# Mutating a minibinder against a bacterial protein

The target is a bacterial gamma-butyrobetaine hydroxylase-like N-terminal domain-containing protein.

Target sequence: MQDPKTTPRDVKAPHGGRVMEIRWADGHRSVLPHEVLRGYCPCAHCQGHSGTIKYVPGGDLEMRELQQVGNYALQFTWGDRHDTGIYTYRYLRSLCQCDECKPGFRPPGQS

Starting binder: DKNYPFHLKIFPFEFKGKEYRVFFLLDRRRGRARMRFSKAAKKLFKKHPKFKRYFEKLFKKFQ

The predicted pose of the binder on its target:
Amino acid sequence: MQDPKTTPRDVKAPHGGRVMEIRWADGHRSVLPHEVLRGYCPCAHCQGHSGTIKYVPGGDLEMRELQQVGNYALQFTWGDRHDTGIYTYRYLRSLCQCDECKPGFRPPGQS
Amino acid sequence: DKNYPFHLKIFPFEFKGKEYRVFFLLDRRRGRARMRFSKAAKKLFKKHPKFKRYFEKLFKKFQ
């Protein structure tokens, strides 16, 4: 019914370690550094209207809050107070850069 | 390391061919813990309150 590659089962956001860990229904674990999450924030303020996702450095990478949006996304409040990004689980899975998830991985900025 | 200020756990389950979800969200920095249900799970628990009691017991152990 739902794609198991983008269905989360467990999300841990370690304080001080600056990574978020997601275990997915397909058994895979993604380790997503806060730098990656914040730098690729999908909100319109960070990305504009260019049509491609670009890396935009944030300030303080502390994750101050984590909220679930419906059943399909997460929202964070960062230490720099940025809180406008809505990260769908599909988008979060797309940020996993391990060889298993992205055979022949292409660097960010490819469209 | 067990210092996870935020922990979201999602319990998918099936009953009679339908999928249901229960969510545990722990915010250790603020001392908050919440259990949430999908709309389908809320309806199921009204008819079958022992399912809700099962997840309530599990939630106490999660905290």

Every structure and binding effect described here is computed rather than measured.

1. Y4Q replaces a binder loop tyrosine that rests against the target's Lys12. Could it give the binder a tighter hold? Result: No, the predicted hold is looser, so the starting design remains the current lead. Gln4 touches target Lys12 and Pro14, while binder Asp27 and Arg32 approach target Glu65, one repelling and one attracting. These mixed changes leave the loss unexplained.

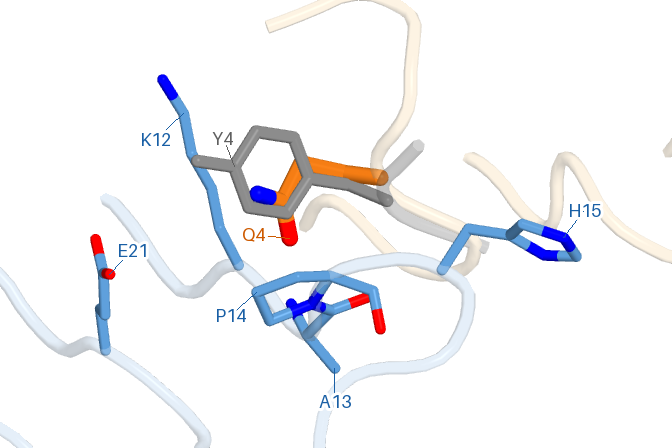
Y4Q near target Lys12 and Pro14, with the old side chain gray, the new one orange and target residues blue. Throughout, dashed lines are the polar contacts of just the one model drawn; the discussion ignores those that don't recur across predictions.

2. Binder Leu8, in the first strand, lies against target Val11, and binder Arg30, in a loop, forms a salt bridge with target Glu65. Suppose L8Y+R30V were present. Would this be a poorer binder? Result: Yes, a far poorer one in the prediction. The binder cannot be placed reliably. Extra bulk at position 8 or removal of the arginine could be responsible.

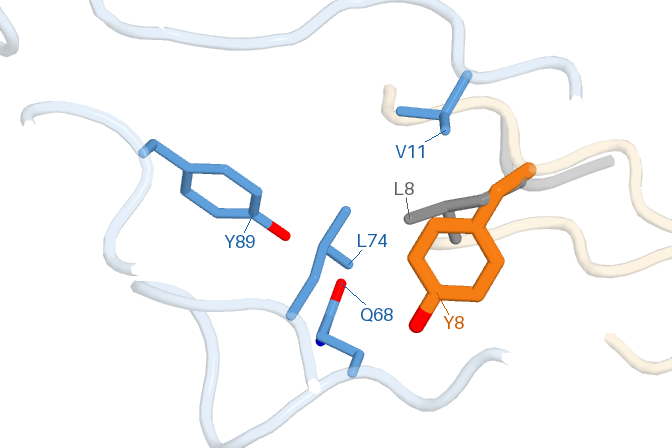
L8Y beside target Val11, Gln68, Leu74 and Tyr89.

3. H48E changes a binder loop histidine with no lasting target contact. Claim: the variant and the current lead bind about equally. True or false? Result: True, they are predicted to bind about equally. The glutamate also stays off the interface, which probably explains why its charge matters little.

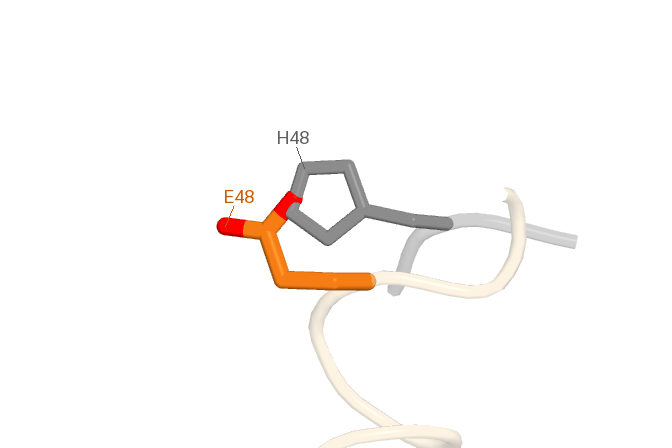
H48E, with no target residue near enough to draw.

4. Binder Pro5, in the first strand, touches target His15, while binder Glu56, in the second helix, has no regular partner on the target. Does P5D+E56L bind less well than the current lead? Result: No, it is predicted to bind better, and both mutations carry forward. Asp5 hydrogen-bonds to target His15 and adds a backbone bond to target Ala13. Proline lacks a backbone NH, so replacing it may improve strand pairing, though E56L could also contribute.

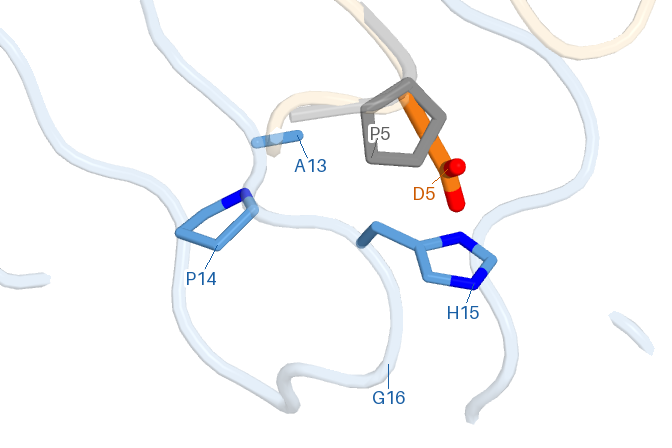
P5D beside target Ala13 and His15.

5. The binder's first-strand Ile10 sits against target Pro8 and Arg9, bonding to the latter's backbone. Could I10V tighten the hold? Result: No, the modelled hold stays similar, and the lead stands. Valine preserves these contacts, suggesting that isoleucine's extra carbon is dispensable.

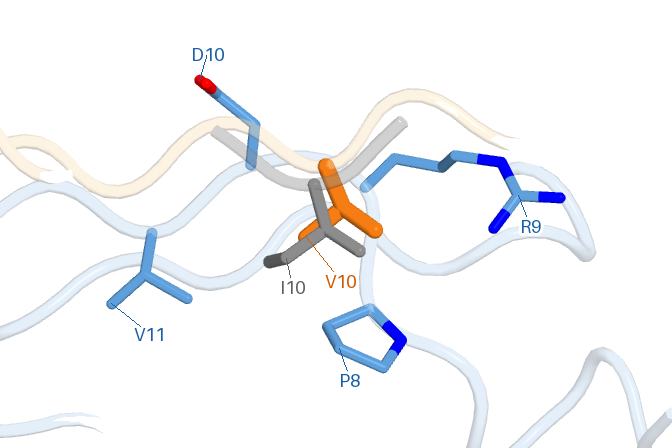
I10V beside target Pro8 and Arg9.

6. Binder Phe6, in the first strand, nestles among target Ala13 and Met63 through Leu66. Binder Phe23, in the second, meets target Gln68 and Asn71. With F6V+F23Y, would this be a poorer binder? Result: Yes, predicted binding is far poorer. Val6 keeps its backbone bond, but its side chain reaches only target Leu66, while Tyr23 hydrogen-bonds to target Asn71. Lost packing at position 6 is the likely cause, although this round does not isolate it.

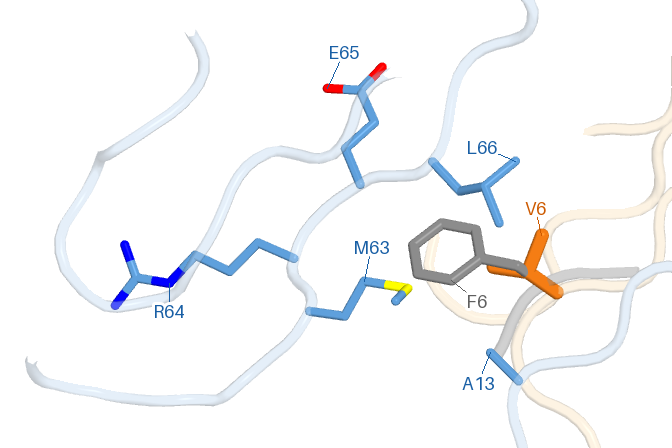
F6V among target Ala13 and Met63 through Leu66.

7. D5A+P12V alters the binder's first strand, where Asp5 bonds to target Ala13 and His15 and Pro12 makes no consistent contact. Claim: this variant binds about as well as the current lead. True or false? Result: True, by prediction, and neither mutation is kept. Ala5 retains the backbone bond but loses the hydrogen bond to target His15, and Val12 reaches target Arg9. The effects may be small, or may cancel.

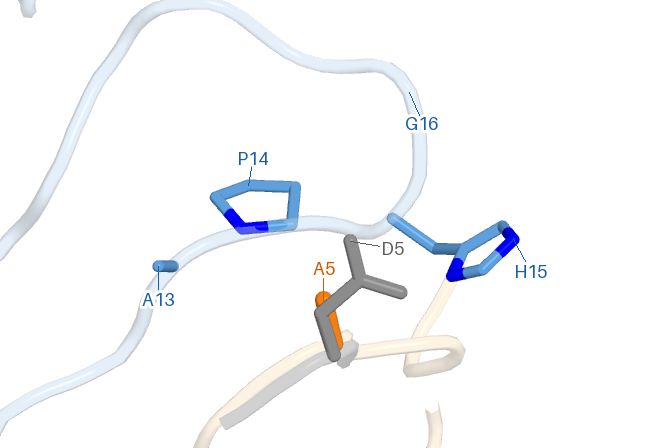
D5A beside target Ala13 and His15.

8. F6Y+K9R adds a hydroxyl to the binder's closely packed Phe6 and replaces its first-strand Lys9, which grazes target Arg9 and Asp10. Does the variant bind less well? Result: Yes, it is predicted to bind less well. Tyr6 hydrogen-bonds to the backbone of target Arg64 and Glu65 but stops packing against Arg64, and the binder's new arginine nears target Arg23. Charge repulsion or the cost of burying a hydroxyl may outweigh the new bonds.

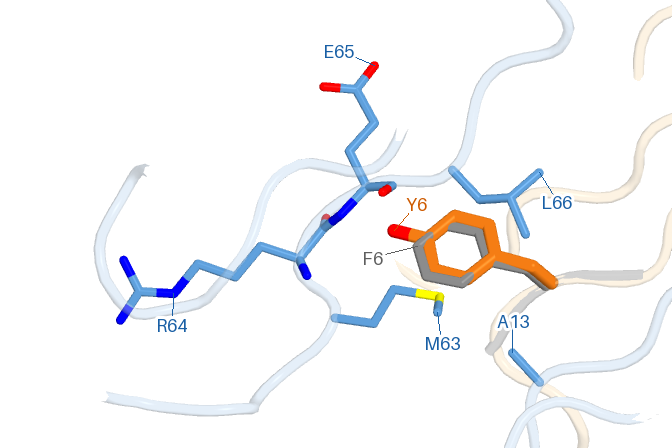
F6Y beside target Arg64, Glu65 and Leu66.

9. The binder's loop residue Asn3 shares a backbone hydrogen bond with target His15, and its Phe6 covers the patch around target Met63. Could N3L+F6L give a tighter hold? Result: No, the computed hold is far looser. Leu3 adds packing against target His15, but Leu6 no longer reaches target Arg64. Leucine probably fills this site less well than a broad, flat ring, though N3L may share the blame.

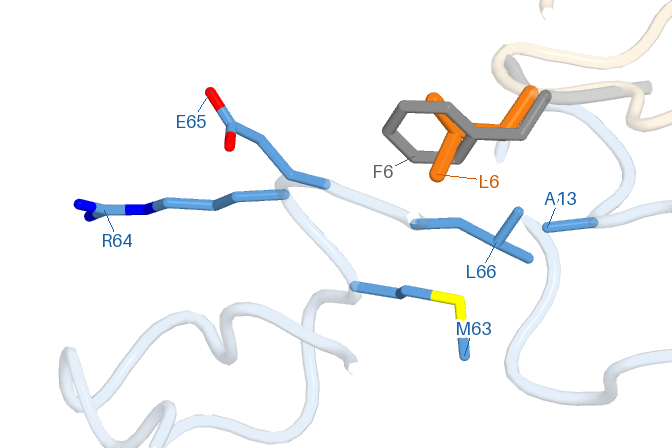
F6L among target Ala13 and Met63 through Leu66.

10. Binder Lys9 lies at the fringe of the interface, while binder Arg21, in the second strand, hydrogen-bonds to target Gln2 and Asn71. Suppose K9R+R21T were present. Would binding suffer? Result: No, it is expected to be about as good as before, and the lead is unchanged. The new arginine forms a salt bridge with target Asp10, perhaps offsetting the contacts that the short threonine gives up.

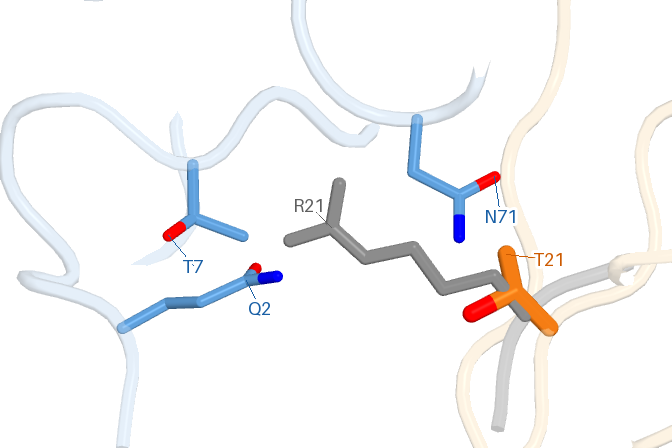
R21T near target Gln2, Thr7 and Asn71.

11. Y4Q returns, now in a lead whose Tyr4 lies across target Lys12, Ala13 and Pro14. Claim: variant and lead bind about equally. True or false? Result: False; the variant is predicted to bind worse. Gln4 takes over binder Asn3's backbone bond to target His15, and binder Asp5 loses its bonds to target Ala13 and His15. The mutation seems to unsettle the neighboring strand pairing.

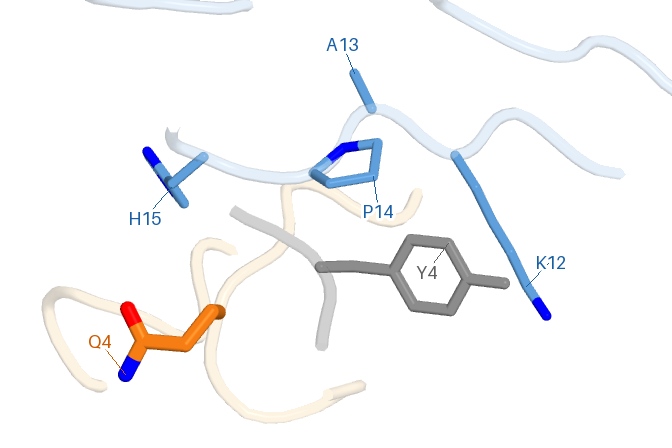
Y4Q beside target Lys12 through His15.

12. I10Y puts a ring where binder Ile10 meets target Pro8 and Arg9. Does it bind less well than the current lead? Result: No, about as well in the prediction, though it is not adopted. Tyrosine keeps the same packing partners and backbone bond, as valine does, so this position appears tolerant of size.

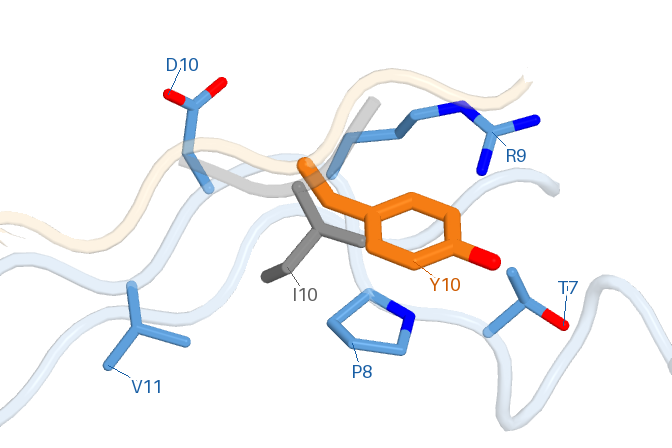
I10Y beside target Pro8 and Arg9.

13. Binder Pro12 still has no stable contact with the target. Could P12I tighten the hold? Result: Yes, the predicted hold is tighter, and this becomes the current lead. Ile12 leans on target Arg9, plausibly extending the strand's nonpolar contact along the arginine's carbon chain. Valine reaches the same residue in round 7 without a net gain, but it is smaller and comes paired with D5A.

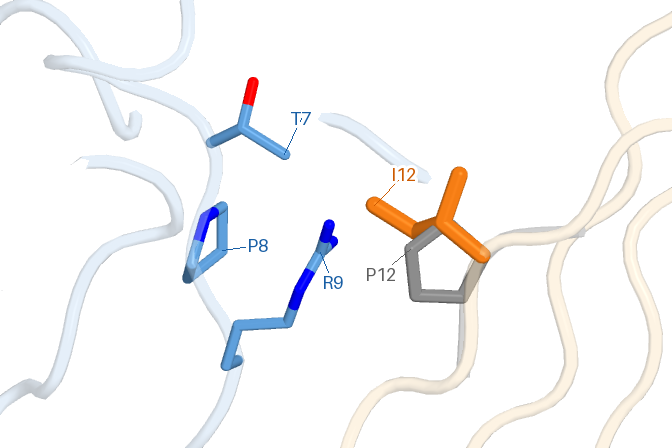
P12I near target Thr7, Pro8 and Arg9.

14. Binder Tyr4 covers target Lys12 through Pro14, and binder His7, in the first strand, touches target Lys12 and hydrogen-bonds to target Asp10. Would Y4S+H7L make a poorer binder? Result: Yes, a poorer one as modelled. Ser4 only skims the surface, and Leu7 stays against target Lys12 but cannot supply the hydrogen bond. Either loss could matter.

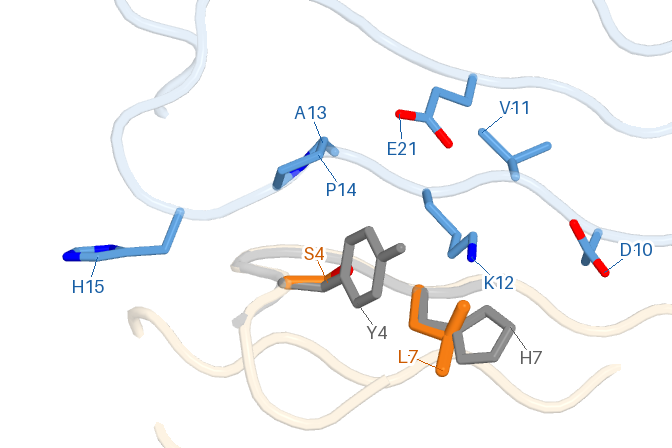
Y4S+H7L along target Asp10 through His15.

15. Y4D+F51Y replaces the same Tyr4 and the binder's Phe51, off the interface in the second helix. Claim: the variant and the current lead bind about equally. True or false? Result: True, predicted binding is similar, and the lead stays. Asp4 keeps only the contact with target Lys12, where opposite charges may compensate for lost packing. A new hydrogen bond from binder Arg36 to target Asn71 may also help.

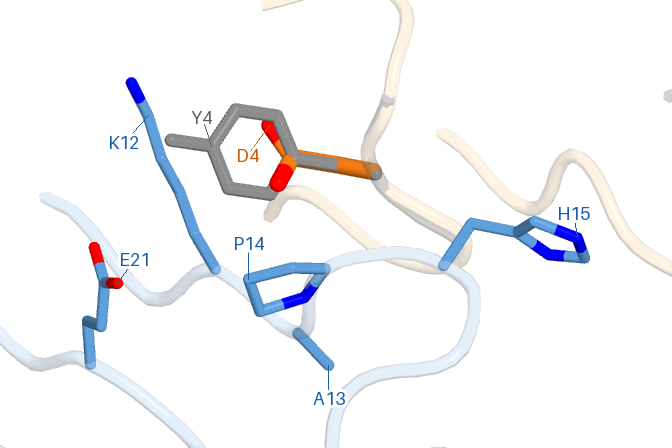
Y4D near target Lys12, Ala13 and Pro14.

16. F6L+K9H changes the binder's well-packed Phe6 and its Lys9, which now forms a salt bridge with target Asp10 near target Arg23. Does the variant bind less well? Result: Yes, it is predicted to bind far less well. Leu6 again misses target Arg64, the salt bridge disappears, and binder His7 loses its bond to target Asp10. The echo of round 9 points to F6L, although neither round tests it alone.

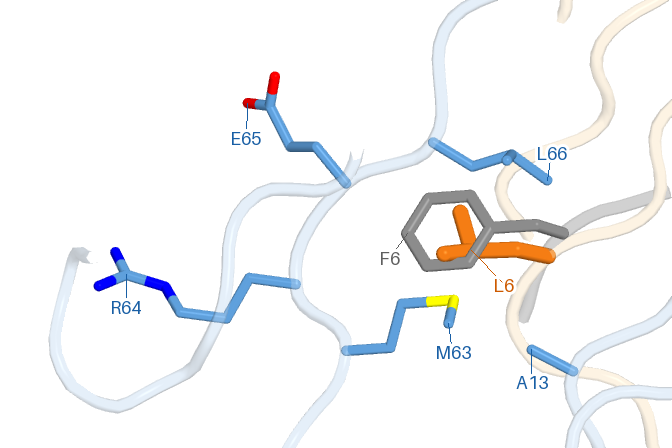
F6L beside target Met63, Arg64 and Leu66.

17. Binder Leu8 rests on target Val11, and binder Ile10 on target Pro8 and Arg9. Could L8W+I10R give a tighter hold? Result: No, the predicted hold is far looser. Trp8 adds contacts with target Pro8, Gln68, Leu74 and Tyr89, while Arg10 trades its packing for a hydrogen bond to target Gln2. The tryptophan may crowd the interface despite its extra contacts, or position 10 may need its nonpolar packing.

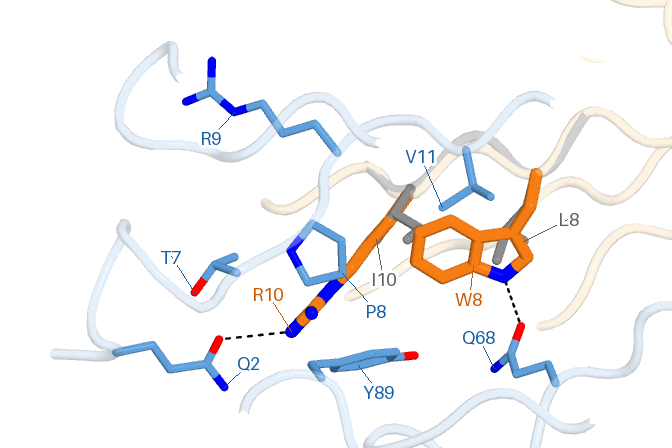
L8W+I10R among target Gln2, Pro8, Val11, Gln68 and Tyr89.

18. The binder's second-strand Glu19 brushes target Gln2, and its third-strand Arg36 just reaches target Gln68 and Gly70. Suppose E19Y+R36G were present. Would binding be poorer? Result: No, it is computed to be about as good, and the pair is set aside. Tyr19 meets target Met1, Gly36 makes no lasting contact, and binder Phe23 loses its packing. These exchanges may roughly balance.

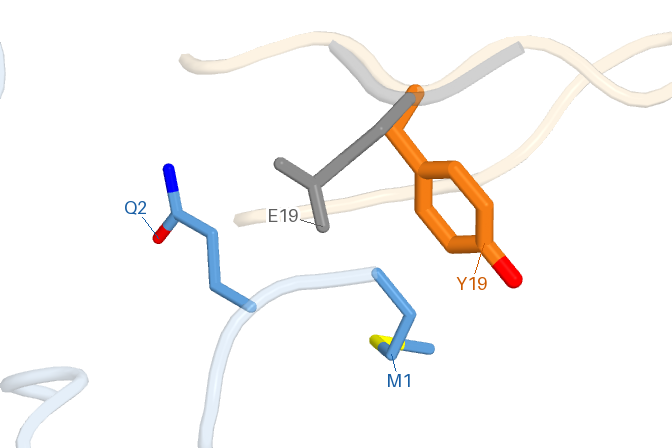
E19Y near target Met1 and Gln2.

19. D1S+R21Y changes the binder's terminal Asp1, which is off the interface, and its Arg21, now only glancing target Gln2, Thr7 and Asn71. Claim: variant and lead bind about equally. True or false? Result: False; the variant is predicted to bind better and becomes the current lead. Tyr21 hydrogen-bonds to target Gln2 and lies against target Asn71, while binder Leu8 gains contact with target Leu66. Ser1 stays unengaged, so the tyrosine is the likelier contributor, though it is not tested alone.

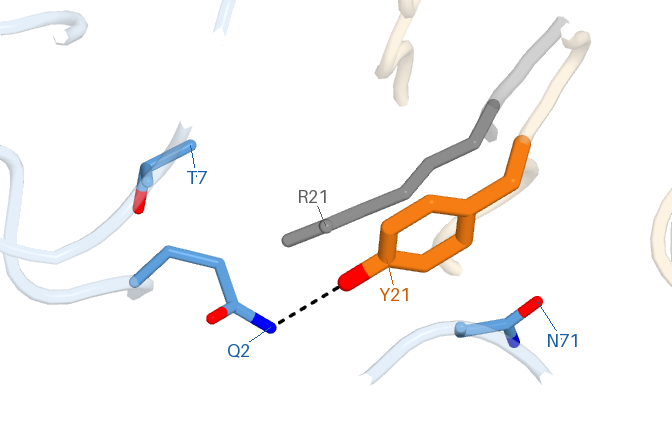
R21Y near target Gln2, Thr7 and Asn71.

The best design overall carries D1S+P5D+P12I+R21Y+E56L and is predicted to bind far better than the start, with a confidently modelled interface.

Final binder: SKNYDFHLKIFIFEFKGKEYYVFFLLDRRRGRARMRFSKAAKKLFKKHPKFKRYFLKLFKKFQ

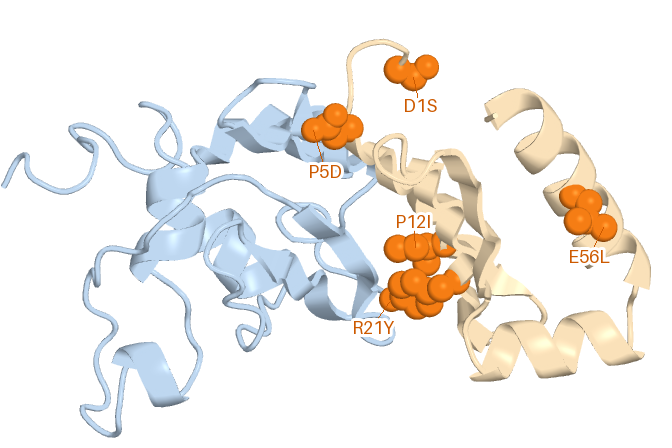
The final complex, with the target pale blue, the binder pale orange and side chains that differ from the start as orange spheres.

For this target, the predictions favor a binder whose residues 3 to 10 pair, backbone to backbone, with the target stretch from Arg9 to His15. Binder Phe6 appears to be the anchor, since every variant with valine, leucine or tyrosine there loses ground, albeit alongside a second mutation. Around it, the favored binder has tyrosine at 4 (aspartate may serve), a residue with a backbone NH at 5, histidine at 7 to reach target Asp10, and leucine at 8. Position 10 accepts isoleucine, valine or tyrosine.

Farther out, the predictions favor isoleucine at binder position 12, although its contact with target Arg9 is not a clear feature of the final model, and probably tyrosine at 21. Binder Arg29 and Arg30 complement target Glu62 and Glu65. The changes to avoid are glutamine at 4 and, on the evidence of paired mutations, replacing Phe6 or putting a large aromatic at 8, even when the substitution adds contacts.